# Side-chain recognition at an Azospirillum tail tube protein

The target is a tail tube GTA-gp10-like protein from Azospirillum, and the sequence shown may be one domain of it. Its binding site is a largely helical surface where nonpolar side chains lie among charged ones. The binder is a 63-residue minibinder that meets this surface with two helices. Every structure and every binding effect described here is a computational prediction, not a measurement.

Target sequence: MSNANPHRGEVALVLGGTSVALRPSYEAIVEWEERLGRGTTEILMRLGASAFRVAELAAIVGAAARAGGATMTDADAGRLIVADGQVEVIPVVAKLLKHALTGGKDPEPGEAGAAVTGESPSAA

Starting binder: MSARMRRGLEKFVDMLRDLGPQFVAPFVEGYLRLVRRYAARSEEEYREFERELRERLREIEAQ

In silico complex, binder last:
């Protein structure tokens, strides 16, 4: 099984006693957006408002787990989420969705100012 | 509080640091309702969780 790699924006989630790497890859994002019928920003907002269904969590976790190397179906993910309870799952999924939205490429606020030649401010 | 609740608390605080301050209030209220309804076994266990979460939030806001 794959370990979560923070350089790829992966987050680890323990399901059924096993650590699963959740990867916010392009393929995973497309999959969960299609399954939920909403963009990732809207999904994150609904998650914070507790306006979601277990099947929606299962679709997100299933897609991200497969992208991270697991052989887990959405239904398997859902059953484990119910058995484990949502308390530990919600924060991990929120972090996953945030990583999907940021891509992990934003410059740091305190950039080194040793050499500034032709550089423009970040506009990303 | 239970080990599961403590692990949830730590992950939730970590997530709030990642999301940024504009998301804190909406997530806190929803999460507390979820904990009260599904995780805490007694009102006392819930109040212990809520107290600790709010203390952690003050630390985040104070920097």
């Amino acid at each position: 099984m794959s370990n979560a790699n923070p350089h790829r924006g992966e987050v680890a989630l323990v399901l059924g006693g096993t650590s699963v790497a959740l990867r916010p890859s392009y393929e995973a994002i497309v999959e969960w957006e299609e399954r939920l019928g909403r963009g990732t920003t809207e999904i994150l907002m609904r998650l914070g408002a507790s306006a979601f269904r277990v099947a929606e969590l299962a679709a997100i976790v299933g897609a991200a787990a497969r992208a991270g190397g697991a052989t887990m179906t959405d239904a398997d993910a859902g059953r484990l989420i119910v058995a484990d309870g949502q308390v530990e799952v919600i924060p991990v999924v929120a972090k996953l969705l945030k990583h999907a939205l940021t891509g992990g490429k934003d410059p740091e606020p305190g950039e080194a100012g040793a050499a500034v030649t032709g550089e423009s401010p970040s506009a990303a | 509080m239970s080990a599961r609740m403590r692990r949830g608390l730590e992950k939730f605080v970590d997530m709030l640091r990642d999301l940024g301050p504009q998301f804190v209030a909406p997530f806190v209220e929803g999460y507390l309702r979820l904990v009260r309804r599904y995780a805490a076994r007694s009102e006392e266990e819930y109040r212990e969780f809520e107290r600790e979460l709010r203390e952690r939030l003050r630390e985040i806001e104070a920097q």

In the starting complex, the binder's first helix runs along target Glu88, Pro91, Ala94, Lys95 and Lys98, mixing salt bridges with nonpolar packing. Its second helix covers target Gln86, Val87 and Ile90 and reaches the stretch from Leu44 to Ser50.

## 1. F12K

With F12K, predicted binding comes out weaker than for the starting design, the best design so far. Binder Phe12, in the first helix, rests against target Pro91, whereas the mutant has no reliable bound arrangement. A flexible, charged lysine is probably a poor substitute for an aromatic ring beside proline's nonpolar surface.

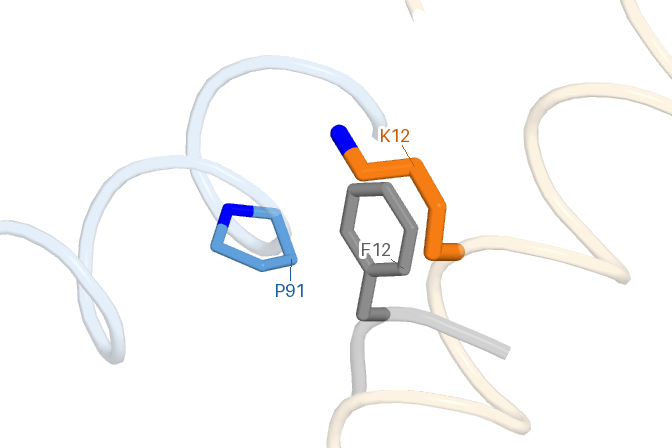
Close-up of F12K near target Pro91, with the old side chain in gray, the new one in orange and target residues in blue. In every panel, a dashed line is a polar contact in that particular model; the text counts only contacts that most of the models share.

## 2. P26F

P26F likely leaves complex formation about unaffected, according to the prediction. Binder Pro26, in the second helix, only grazes target Gly48, while phenylalanine packs against both Gly48 and Met45. Binder Asp18 also gains packing on target Lys98, but binder Phe27 loses target Leu44. The gains and the loss may cancel, and the swap is not kept.

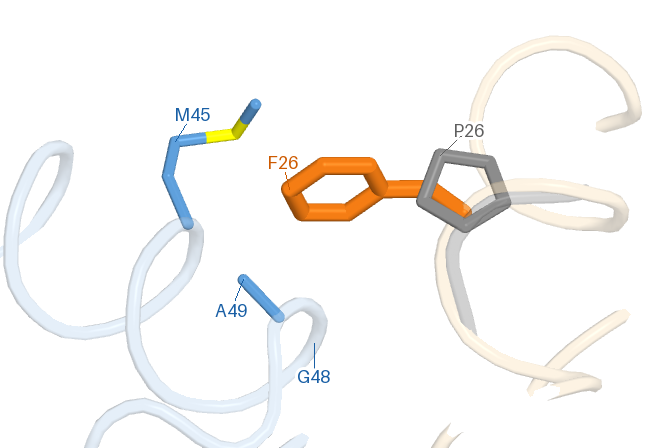
Close-up of P26F with target Met45, Gly48 and Ala49.

## 3. F23E

The F23E mutant shows essentially unchanged predicted binding. Neither side chain at this second-helix position holds a lasting contact with the target, which may explain why so different a residue is tolerated. The salt bridge from binder Lys11 to target Glu88 disappears without evident cost. Phe23 stays.

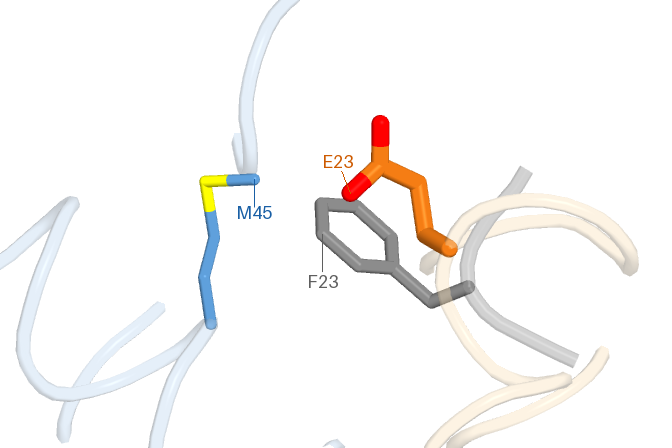
Close-up of F23E with target Met45.

## 4. K11I

The K11I mutant is predicted to associate about as readily as the best design so far. Binder Lys11, in the first helix, pairs with target Glu88 and packs on Pro91. The mutant sits differently, with Ile11 against target Gly48 and Ala94. Binder Arg7 loses its packing on target Glu88, binder Met15 leaves target Pro91, and binder Gly30 loses its backbone hydrogen bond to target Ser50. The new nonpolar contacts may offset these losses, but Lys11 is retained.

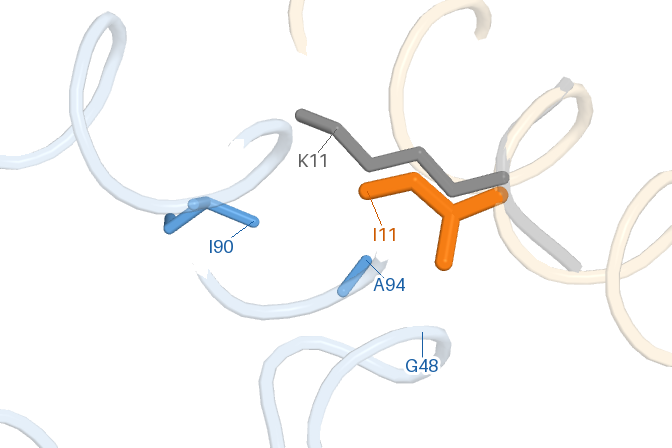
Close-up of K11I with target Gly48, Ile90 and Ala94, the old binder laid onto the new pose.

## 5. Q22E

Q22E renders the binder more potent at binding the target in the prediction. Neither glutamine nor glutamate at this second-helix position touches the target consistently, so contacts do not explain the gain. Negative charge near the start of a helix can stabilize it, which is one possible cause. This mutant becomes the best design so far.

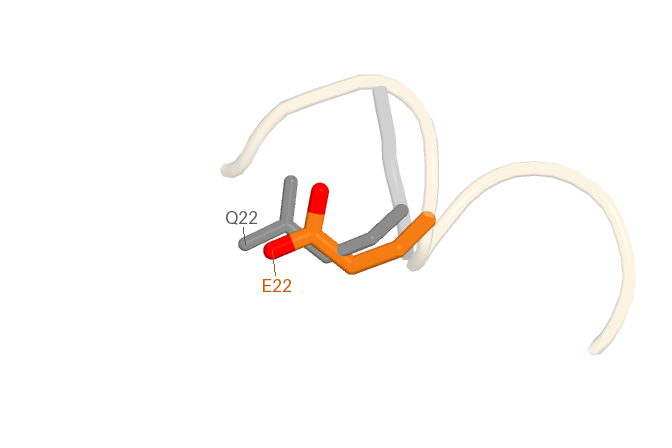
Close-up of Q22E, with no target residue near enough to be drawn.

## 6. F12V

With F12V, computed binding comes out far weaker than for the best design so far. Binder Phe12 lies against target Pro91, but the valine mutant finds no dependable placement. Since valine is nonpolar too, hydrophobicity alone seems insufficient here.

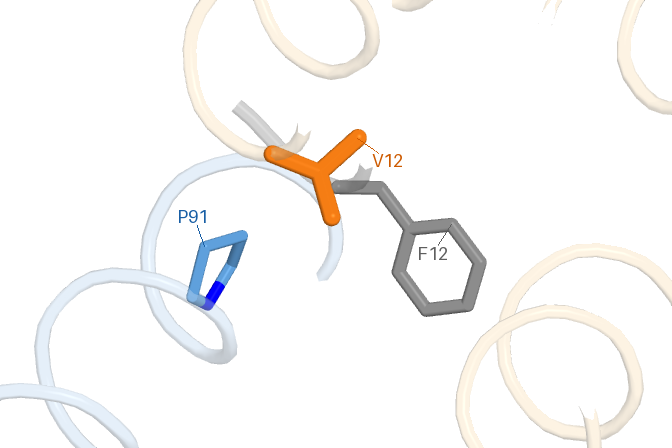
Close-up of F12V with target Pro91.

## 7. M5F

M5F likely disfavors complex formation, and the predicted loss is large. Binder Met5, in the first helix, merely brushes target Val87, and with phenylalanine the binder's position becomes uncertain. So slight a contact hardly explains the loss. A rigid ring may fit badly where flexible methionine can adapt.

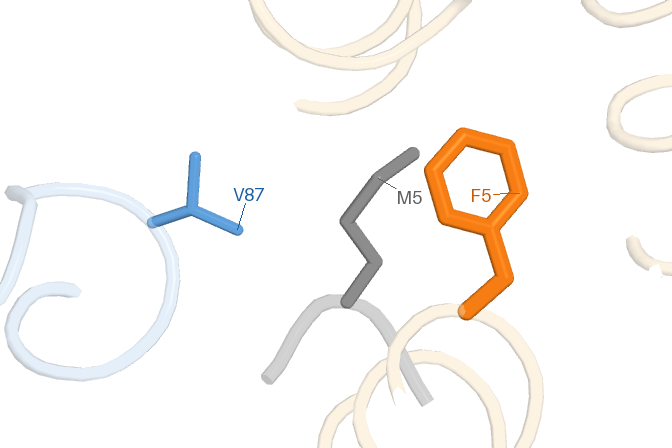
Close-up of M5F with target Val87.

## 8. Y31F

The Y31F mutant shows reduced predicted binding. Binder Tyr31, in the second helix, hydrogen-bonds to the backbone of target Val87 and packs on Val87, Ile90 and Pro91. The mutant yields no trustworthy complex. Phenylalanine lacks only the hydroxyl, suggesting that this group helps fix the binder in place.

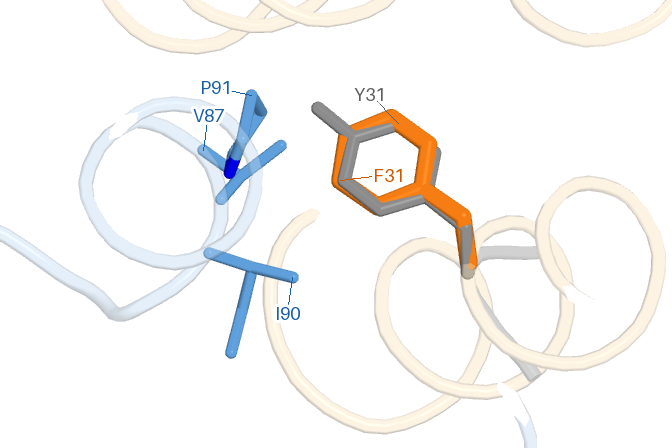
Close-up of Y31F with target Val87, Ile90 and Pro91.

## 9. G8L

The G8L mutant is predicted to associate far more readily than the best design so far, and takes its place. Binder Gly8, in the first helix, scarcely reaches target Val87, Glu88 and Pro91, whereas leucine packs against Val87 and Glu88. Leucine plausibly fills a gap, and it also favors a helix more than glycine does.

The neighboring contacts rearrange. Binder Arg4 trades packing on target Asp84 and Glu88 for a salt bridge to Glu88. Binder Arg7 loses its packing on that glutamate, while binder Lys11 gains a hydrogen bond to its backbone. Binder Phe27 picks up target Leu47.

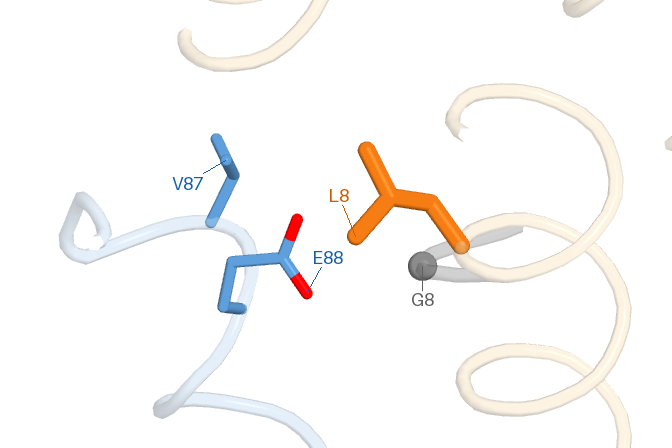
Close-up of G8L with target Val87 and Glu88.

## 10. Y31F

Made in the design carrying Q22E/G8L, Y31F renders the binder less potent in the prediction. Phe31 still packs on target Val87 and Pro91, but lacks tyrosine's hydrogen bond to the Val87 backbone and its contact with Ile90. The ring alone apparently cannot do the whole job, so Tyr31 stays.

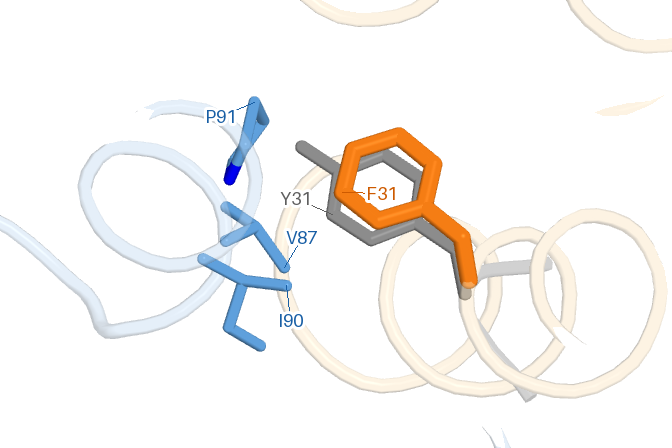
Close-up of Y31F with target Val87, Ile90 and Pro91.

## 11. L8V

With L8V, modelled binding comes out weaker than for the best design so far. Valine keeps leucine's packing on target Glu88 but loses Val87, and binder Lys11 loses its hydrogen bond to the Glu88 backbone. Together with glycine's result, this suggests that position 8 needs leucine's reach, and perhaps its helix preference.

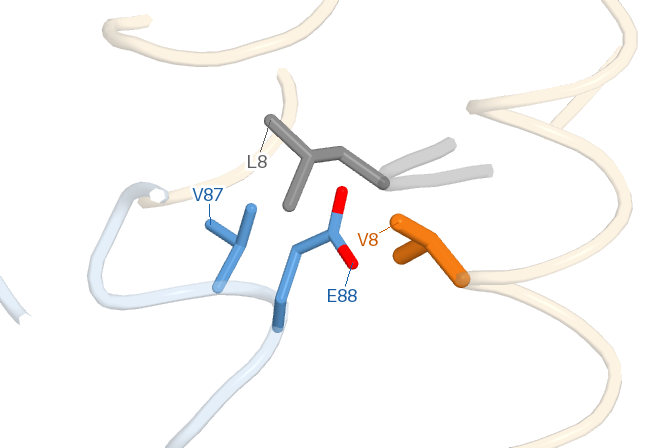
Close-up of L8V with target Val87 and Glu88.

## 12. Y31W

Y31W likely disfavors complex formation, by a wide computed margin. Tryptophan gives up tyrosine's contacts with target Val87, Ile90 and Pro91, instead hydrogen-bonding to the Leu47 backbone and packing on Gly48. Binder Lys11 gains packing on target Pro91, and binder Leu34 on target Phe52. However, binder Arg7 loses its salt bridge to target Glu88, and binder Asp18 comes near the like-charged target Asp106. The larger ring seems unable to occupy tyrosine's place, and its new hydrogen bond does not compensate.

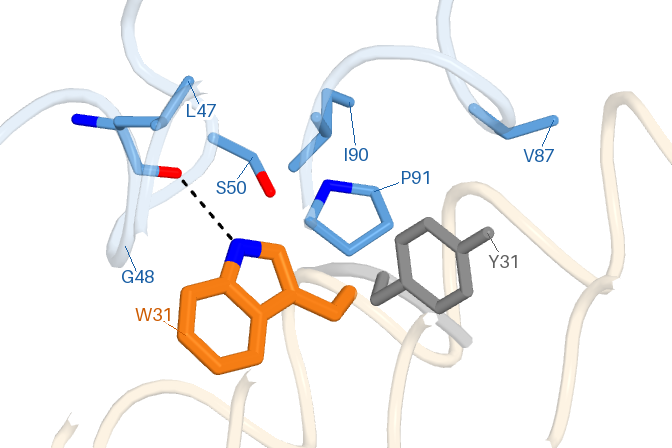
Close-up of Y31W with target Leu47, Gly48, Ser50, Val87, Ile90 and Pro91.

## 13. M15W

The M15W mutant shows greatly reduced predicted binding. Binder Met15, in the first helix, lies across target Pro91, Ala94 and Lys95, while the mutant settles into no convincing arrangement. Tryptophan is probably too bulky and rigid for a surface that methionine can follow closely.

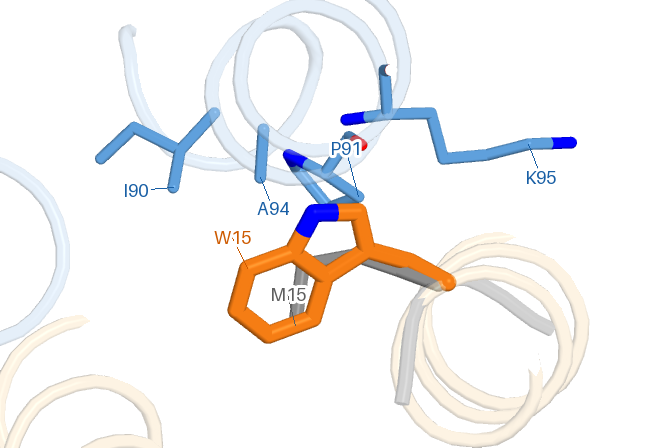
Close-up of M15W with target Ile90, Pro91, Ala94 and Lys95, the mutant laid onto the earlier design's pose.

## 14. Y38E

The Y38E mutant is expected to associate more readily than the best design so far, and replaces it. Binder Tyr38, in the second helix, has no persistent target contact. Glutamate hydrogen-bonds to the backbone of target Gln86 and Val87 and packs on Val87, while binder Leu34 gains packing on Gln86. These target residues lie near the start of a helix, where exposed backbone NH groups would suit a carboxylate.

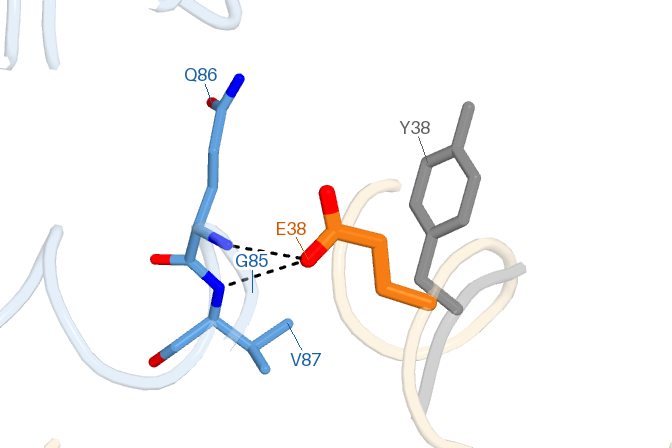
Close-up of Y38E with target Gly85, Gln86 and Val87.

## 15. F12V

In the design carrying Q22E/G8L/Y38E, F12V renders the binder far less potent in the prediction. Both phenylalanine and valine only skim target Pro91 here. The losses occur elsewhere: binder Asp18 gives up a hydrogen bond to target His99, and binder Phe27 leaves target Leu44. Phe12 may therefore act indirectly, by supporting the arrangement of the binder's helices.

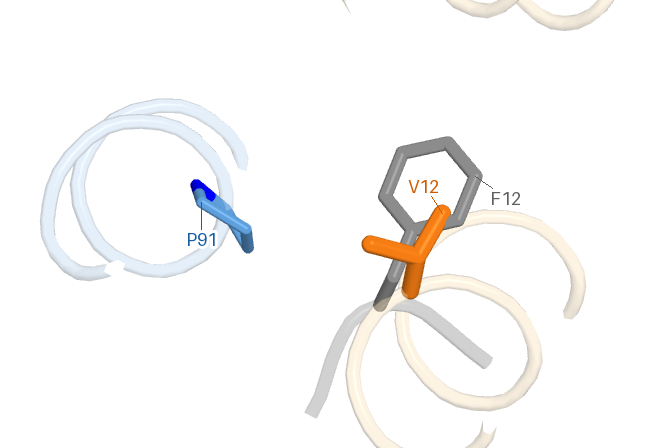
Close-up of F12V with target Pro91.

## 16. F12Y

With F12Y, predicted binding comes out far weaker than for the best design so far. Tyrosine packs on target Pro91, which phenylalanine only skims, so the contacts do not account for the loss. Taken with lysine and valine, the result suggests a space that needs both phenylalanine's size and its wholly nonpolar ring.

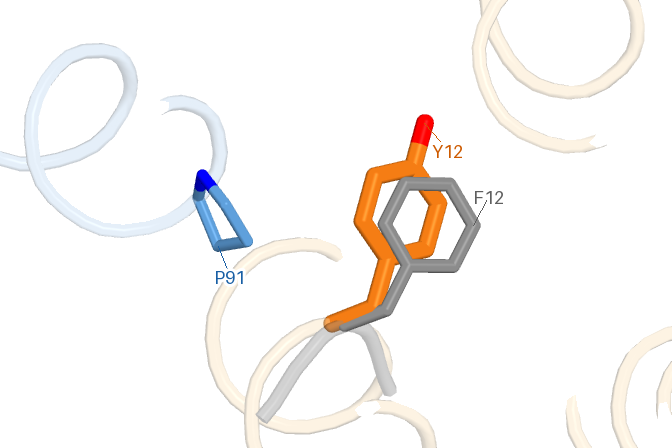
Close-up of F12Y with target Pro91.

## The resulting design

The best design overall carries G8L/Q22E/Y38E. It is predicted to bind far better than the starting design, and its interface is modelled with confidence.

Final binder: MSARMRRLLEKFVDMLRDLGPEFVAPFVEGYLRLVRREAARSEEEYREFERELRERLREIEAQ

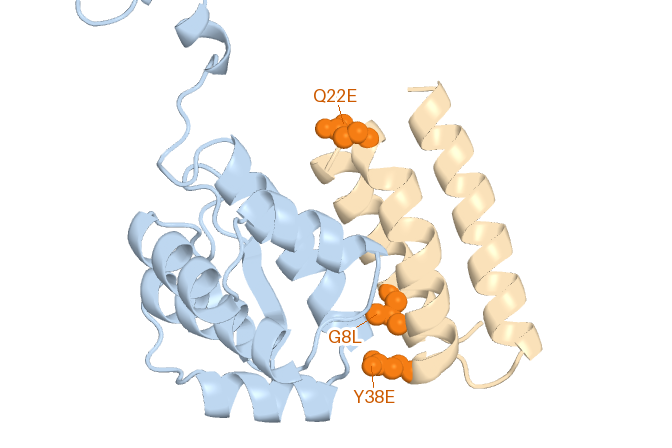
The whole final complex, with the target in pale blue, the binder in pale orange and the side chains that differ from the start as orange spheres.

## What the target wants

The predictions favor close packing around target Val87, Ile90, Pro91 and Ala94. On the binder, this means leucine at position 8, flexible methionine at 15 and tyrosine at 31, whose hydroxyl can reach the Val87 backbone. Binder Leu19, Phe23, Phe27 and Leu34 extend the final nonpolar interface, although position 23 tolerates glutamate in the starting design.

Polar contacts border this patch. Binder Arg4, Arg7 and Lys11 pair with target Glu88, binder Asp14 and Asp18 meet target Lys95 to His99, and binder Glu38 engages the backbone of target Gln86 and Val87. Glutamate at binder position 22 and phenylalanine at 12 are also favored, despite little or no direct contact.

The predictions argue against glycine or valine at binder position 8, phenylalanine at 5, tryptophan at 15 or 31, loss of the Tyr31 hydroxyl, and lysine, valine or tyrosine at 12. They favor side chains that match the available space and backbone groups, since an added contact alone need not improve predicted binding.